A tyrosine on a strand of the target, 5-formyltetrahydrofolate cyclo-ligase from Clupeocephala, offers a binder both an aromatic ring to lean against and a backbone to pair with. Around it lie hydrophobic side chains, a partly polar loop and a helix.

Target sequence: MAALRAAKQALRREIKARVAAVSDQEKLRQSRVVSQKLFRHPKYLSSQRVAVFLNMHDEVRTDDILQDIFKRGKVCFIPRYFPRSSRMDMLRLKDTEEDSYREEALTSGGLDLILMPGLGFDKKGNRLGRGKGFYDTYLERCRTHPKGKPHTITLAFKEQLCAEVPVGEHDILIDEVLYEDEE

Starting minibinder of 72 residues: MEVIFPAGDMELEIDEKGKIYLEADSEEEIKDAKRILEQLVFLGVLSEESNEVIVYKDGKKEKLKLKDFLSR

Folding the sequences together gives this model.
């Protein structure tokens, strides 16, 4: 409905402004805090096949996470987005140059864990994305894989936490949000 | 690898030969593209010295080395 879209857009503008006010140094500091929380997280420790995003400038940095995935010998996947659609795939990233392609997670062993970005989140697990539906659509596809839906963790700056994210019937709940909490 | 990173109206594509195509409408989208490409260089997927970027912005096409794109 038009009211839901308007509410989402207003919130996107507000959150973008909050994040833009955060210095690059502070974004880096929070990114490191979030990464350390992830490295101790039981689901991360037990997961072998992990999808992780390549961060935009206003998202939690994933550089340390990518390094840790390879260090621990986990299998790493990154998003491949398709233009003018909600479709994306998760493509294997190797730390060697040989097989530079094309293993897609859902045509192989599936995923244990997806690390997700977003613009805004609430403590109920609602996520406000950039409006293209990539992750919502992808998670629905995961349901048909024998491994089922992976665990979902969103990585966030504390400035991205909202009291309530407006949602419609097609919006997917995430399992957890990792951010630097006050306590 | 063939990858597209849409953010707003930005499109970033890397073809199978490693040539990089960027369509961006704003300096914000350029900043996002730089961040993504920096990560791919860090991971060894791209090389600053050998990969090239074709940037489409404001109706203009500009071709430059990835090193030069990231440094400006």

The binder's first strand runs alongside this tyrosine, Tyr81, while its first helix covers the target's loop from Leu54 to His57 and reaches the helix bearing Asp63, Leu66, Gln67 and Phe70. All structures are computed, and the effect of each swap is inferred from them rather than measured. Each variant is compared with the working design, the best sequence up to that point.

## Tyrosine in place of Phe5

With tyrosine in place of Phe5, the variant is predicted to bind about as strongly as the starting design. On the binder's first strand, phenylalanine lies against the target's Leu54 and Tyr81. Tyrosine keeps Tyr81 and trades Leu54 for Met56, while binder Ile4 loses its backbone hydrogen bond to Tyr81. The added hydroxyl seems tolerated but brings no benefit, and Phe5 stays.

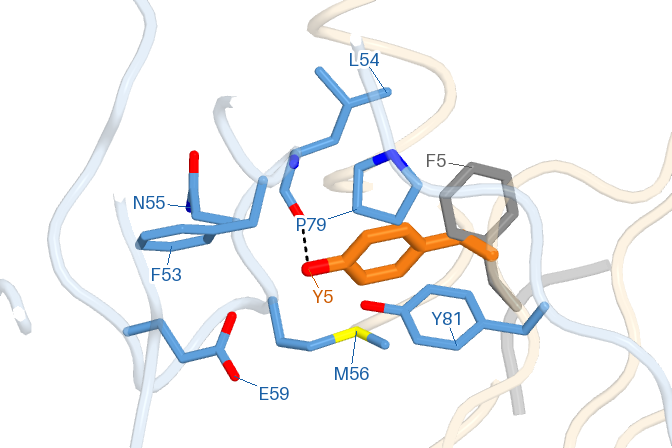
Tyrosine (orange) in place of Phe5 (gray), with target residues including Leu54, Met56 and Tyr81 in blue. Only one of the repeated predictions is pictured each time, with dashes for its possible hydrogen bonds; a bond that most other predictions lack is treated as absent in the text.

## Leucine in place of Pro6

Putting leucine in place of Pro6 is expected to make a stronger binder. Both side chains touch the target's Tyr81 and Phe134, so the contacts alone do not explain the gain. Leucine may fit these rings more closely, or its less constrained backbone may suit the strand. Leu6 enters the working design.

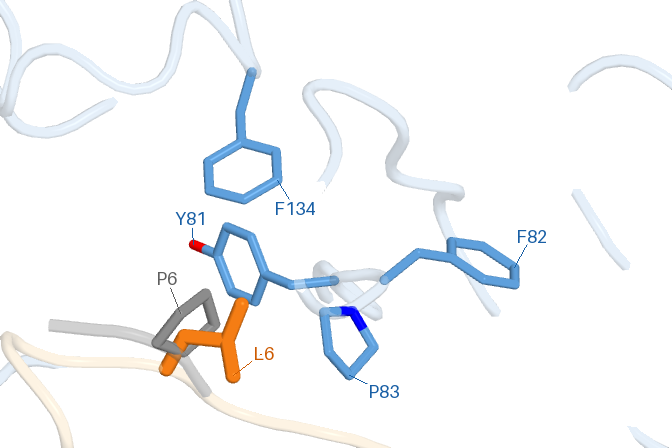
Leucine in place of Pro6, beside target Tyr81, Phe82, Pro83 and Phe134.

## Histidine in place of Arg35

The computed verdict on histidine in place of Arg35 is greatly reduced binding. From the binder's helix, arginine forms a salt bridge with target Asp63 and both packs against and hydrogen-bonds to Asn55, despite the like charge of target Arg61 nearby. Histidine touches only His57. Binder Glu11 also loses its salt bridge to target Arg84, and binder Gln39 its packing against Asp63. Histidine is probably too short and too seldom charged to stand in for Arg35, which is retained.

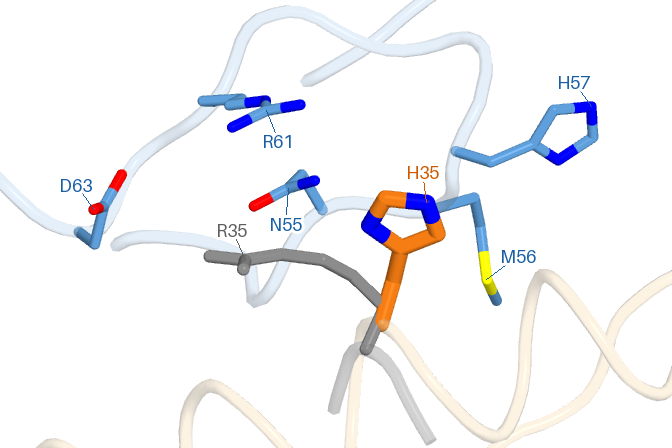
Histidine in place of Arg35, with target Asn55, His57, Arg61 and Asp63.

## Proline in place of Ile4

If proline is put in place of Ile4, predicted binding goes down. Isoleucine pairs its backbone with that of target Tyr81 and rests against Pro83, whereas proline touches only Arg80. Binder Glu2 loses its salt bridge to Arg80 and binder Leu6 leaves Phe134, although binder Asp9 gains a salt bridge to target Lys132. Proline has no amide hydrogen and a restricted backbone, which likely disrupts the strand pairing. Ile4 stays.

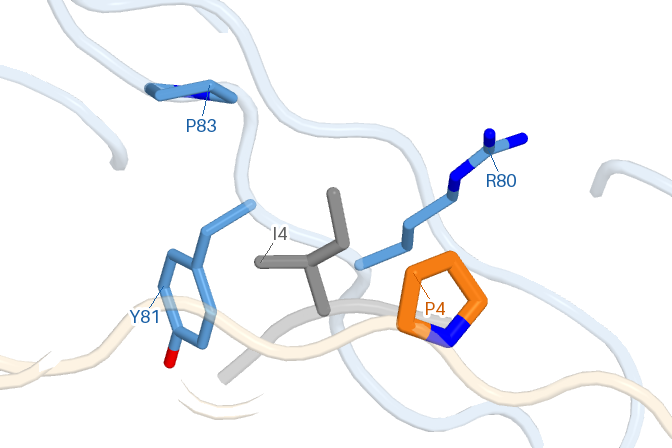
Proline in place of Ile4, next to target Arg80, Tyr81 and Pro83.

## Isoleucine in place of Val45

As for isoleucine in place of Val45, the modelled variant binds about as well as before. Either side chain reaches from a binder loop to target Leu93, and elsewhere binder Arg35 picks up contact with Met56. The extra carbon finds no new partner, and the working design keeps valine.

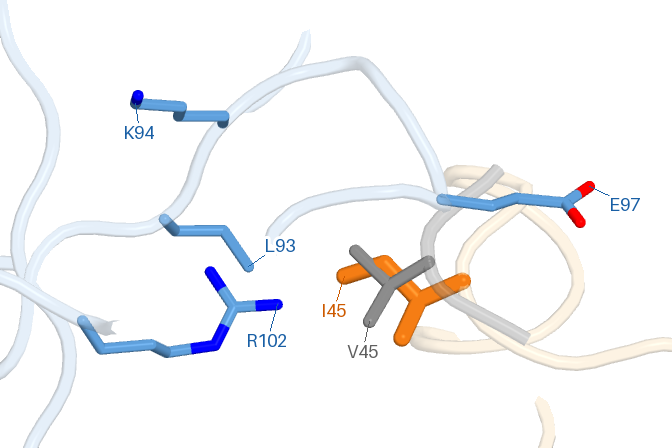
Isoleucine in place of Val45, near target Leu93, Lys94, Glu97 and Arg102.

## Valine in place of Phe5

With valine in place of Phe5, the binder is predicted to underperform the working design. The phenyl ring rests on target Leu54, but valine merely grazes Tyr81. Binder Ile4 also loses its packing against Pro83, binder Asp32 its packing against His57, and binder Arg35 its hydrogen bond to Asn55. This spread suggests that the ring helps seat both strand and helix. The swap is dropped.

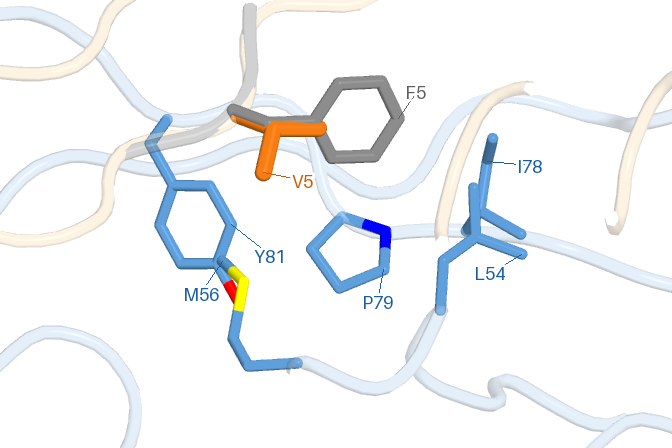
Valine in place of Phe5, among target Leu54, Met56, Ile78, Pro79 and Tyr81.

## Methionine in place of Phe42

The variant with methionine in place of Phe42 is computed to bind more strongly than the working design. At this helix position phenylalanine touches only target Gln67, whereas methionine lies along Asp63, Leu66 and Gln67. A flexible, unbranched chain probably follows the target helix better than a rigid ring, enough to outweigh the loss of binder Arg35's hydrogen bond to Asn55. Met42 is carried forward with Leu6.

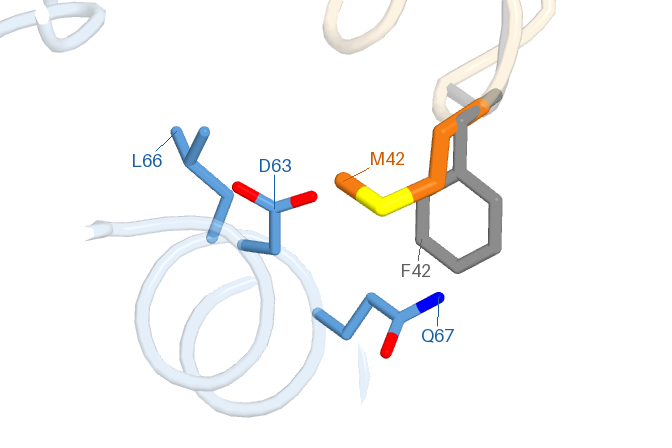
Methionine in place of Phe42, against target Asp63, Leu66 and Gln67.

## Phenylalanine in place of Met10

Putting phenylalanine in place of Met10 is expected to leave an about equally good binder. Both residues reach target Met56 from the binder's second strand, so one hydrophobic contact seems simply to replace another. Binder Glu28 loses a hydrogen bond to His57, and binder Lys31 a salt bridge to target Asp24, at no evident net cost. Met10 remains.

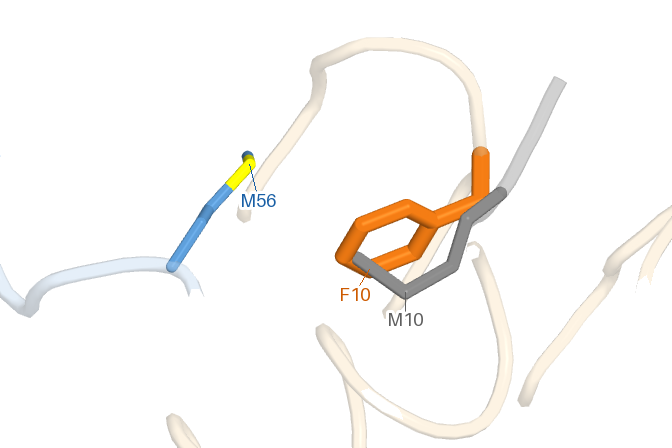
Phenylalanine in place of Met10, beside target Met56.

## Valine in place of Ile54

The predicted verdict on valine in place of the binder's Ile54 is essentially unchanged binding. This position lies on the fourth strand, where neither residue makes lasting contact with the target, presumably the reason that a smaller side chain matters little. The swap is not kept.

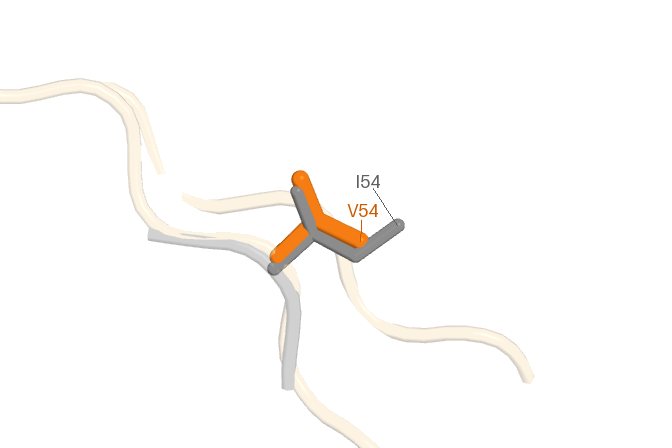
Valine in place of binder Ile54, with no target residue close enough to be drawn.

## Leucine in place of Glu28

If leucine is put in place of Glu28, computed binding stays roughly flat. Glutamate, early in the binder's helix, lies against target His57 and hydrogen-bonds to it. Leucine keeps only the packing, while binder Glu2 gains a backbone hydrogen bond to Arg80. The bond to His57 appears dispensable, but without a gain Glu28 stays.

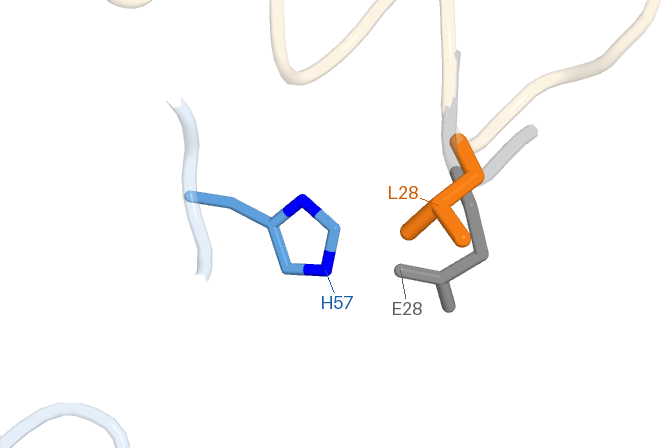
Leucine in place of Glu28, next to target His57.

## Asparagine in place of Glu2

As for asparagine in place of Glu2, the variant is predicted to bind about as well as before. Near the binder's amino terminus, a salt bridge to target Arg80 gives way to a backbone hydrogen bond with the same residue, and binder Met42 loses touch with Leu66. The charge pair may be worth little because water competes for it. Glu2 is retained.

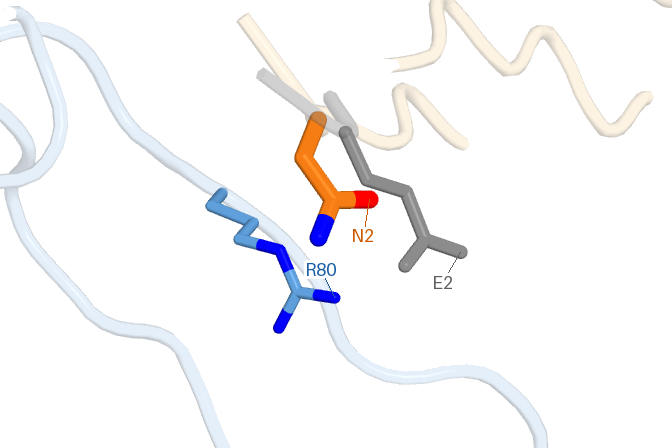
Asparagine in place of Glu2, beside target Arg80.

## Histidine in place of Lys31

With histidine in place of Lys31, the modelled binder performs much like the working design. Lysine reaches from the helix to rest on target His57 and form a salt bridge with target Asp24. Histidine keeps only the His57 contact, which again suggests that this bridge adds little. Lys31 stays.

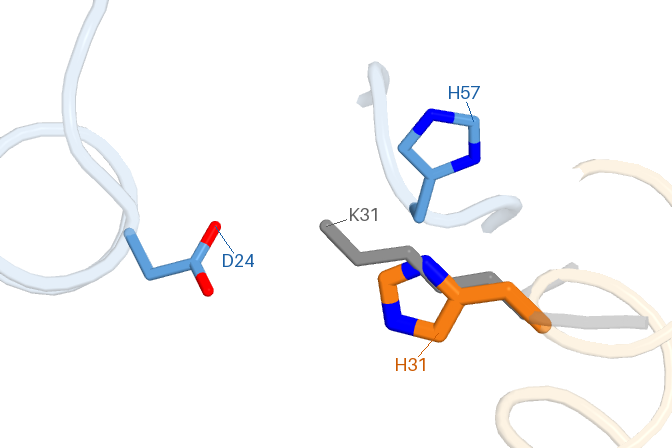
Histidine in place of Lys31, with target Asp24 and His57.

## Arginine in place of Glu28

The variant with arginine in place of Glu28 is predicted to bind about as strongly as the working design. Reversing the charge creates a salt bridge with target Asp58 but gives up glutamate's contacts with His57, and binder Asp32 no longer packs there either. Gain and loss may cancel, and the swap is not adopted.

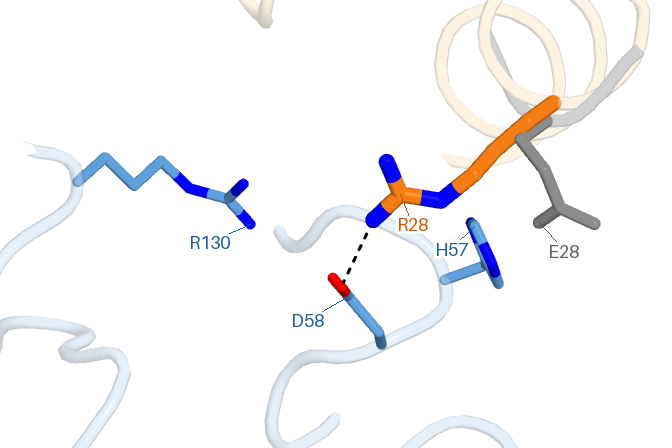
Arginine in place of Glu28, near target His57, Asp58 and Arg130.

## Tyrosine in place of Met42

Putting tyrosine in place of Met42 is expected to leave a weaker binder. Tyrosine still touches target Asp63 and Gln67 and adds a hydrogen bond to Gln67, but misses Leu66. Binder Lys31 also loses its bridge to Asp24. Since phenylalanine likewise misses Leu66, aromatic rings seem to fit this surface less well than methionine, even with an added hydrogen bond. Met42 remains.

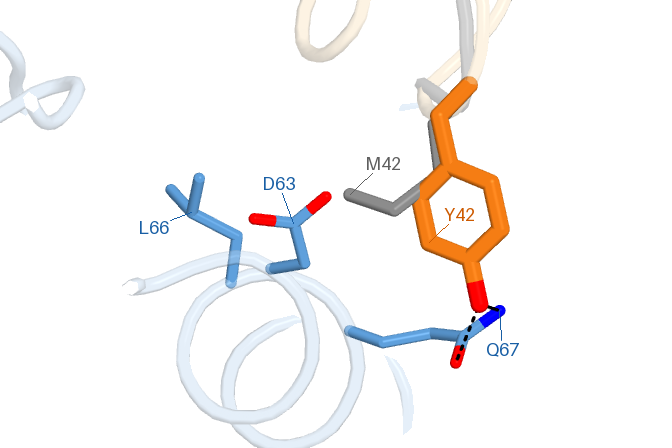
Tyrosine in place of Met42, with target Asp63, Leu66 and Gln67.

## Leucine in place of Val3

The computed verdict on leucine in place of Val3 is improved binding. Valine, on the first strand, only brushes target Arg80, while the longer leucine reaches the hydrophobic Ile78. Binder Ile4, Leu6 and Leu43 gain contacts with target Arg80, Pro83 and Leu93, respectively, although the bridge from Lys31 to Asp24 is lost. The extra reach plausibly settles the strand more snugly on the target. Leu3 joins the working design.

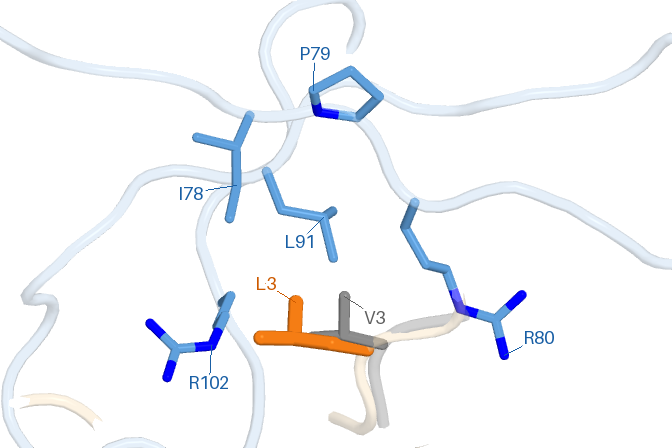
Leucine in place of Val3, among target Ile78, Pro79, Arg80 and Leu91.

## Leucine in place of Phe5

If leucine is put in place of Phe5, predicted binding falls. Phenylalanine spans target Leu54 and Tyr81, whereas leucine lies against Tyr81 and Pro83 and takes over binder Ile4's backbone hydrogen bond to Tyr81. Ile4 also leaves Arg80, and binder Leu3 leaves Ile78. The strand appears to slip out of register without the ring, so Phe5 is kept.

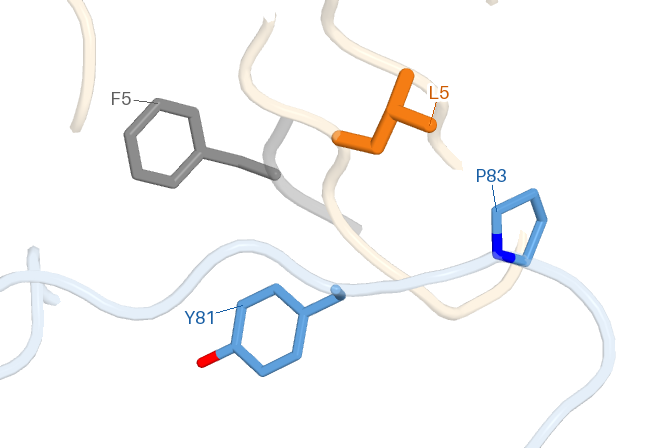
Leucine in place of Phe5, with the old binder laid onto the new pose beside target Tyr81 and Pro83.

## Lysine in place of Glu28

As for lysine in place of Glu28, the modelled variant ends up binding about as well as before. Like arginine, lysine exchanges contact with target His57 for a salt bridge to Asp58. Binder Asp32 loses a hydrogen bond to His57, and binder Leu6 its contact with Pro83. Position 28 seems largely indifferent to charge, and glutamate stays.

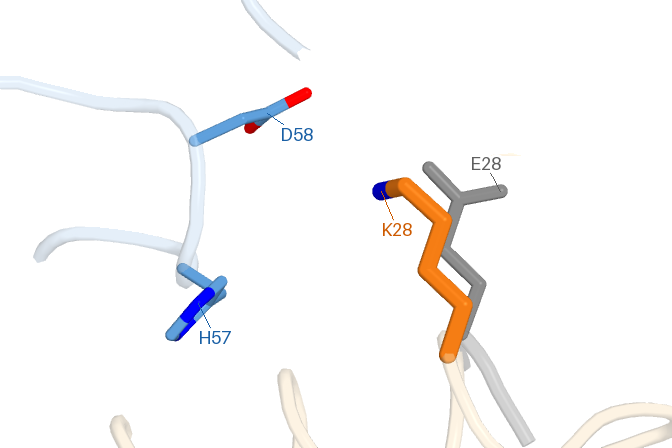
Lysine in place of Glu28, next to target His57 and Asp58.

## The final design and the target's preferences

The best design carries leucine in place of Val3, leucine in place of Pro6 and methionine in place of Phe42. It is predicted to bind far better than the starting design, and its interface is modelled with confidence.

Final sequence: MELIFLAGDMELEIDEKGKIYLEADSEEEIKDAKRILEQLVMLGVLSEESNEVIVYKDGKKEKLKLKDFLSR

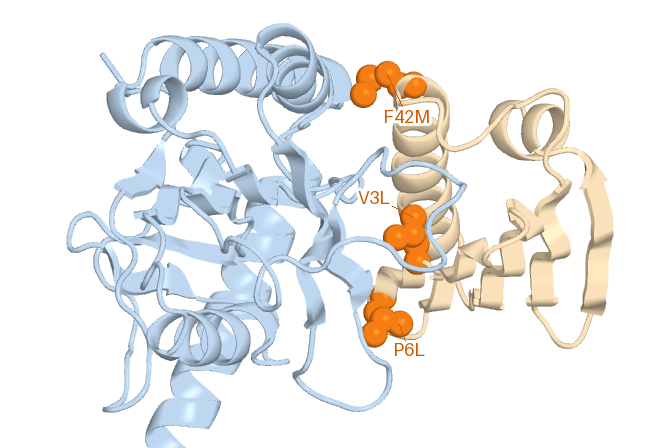
The final complex, with the target in pale blue, the binder in pale orange and side chains that differ from the start as orange spheres.

The predictions favor a hydrophobic binder strand paired with target Tyr81 through the backbone of Ile4. They prefer leucine at position 3 to reach Ile78, an aromatic ring at position 5 against Leu54 and Tyr81, and leucine at position 6 against Tyr81 and Pro83.

On the binder's helix, they favor the long, positive Arg35 facing target Asp63 and the flexible Met42 reaching Leu66. Binder Asp32 and Gln39 supply hydrogen bonds around target His57 and Asn55, while binder Ile36, Leu40 and Leu43 cover a hydrophobic surface that includes target Leu54, Met56 and Phe70. These supporting positions are not varied, so their roles rest on modelled contacts alone.

The predictions disfavor proline at binder position 4, valine or leucine at 5, aromatic rings at 42 and, above all, histidine at 35. The swaps tried at positions 2, 10, 28, 31, 45 and 54 make little difference. Computed gains come with better-fitting nonpolar side chains, while new salt bridges at the edge of the site bring no clear benefit.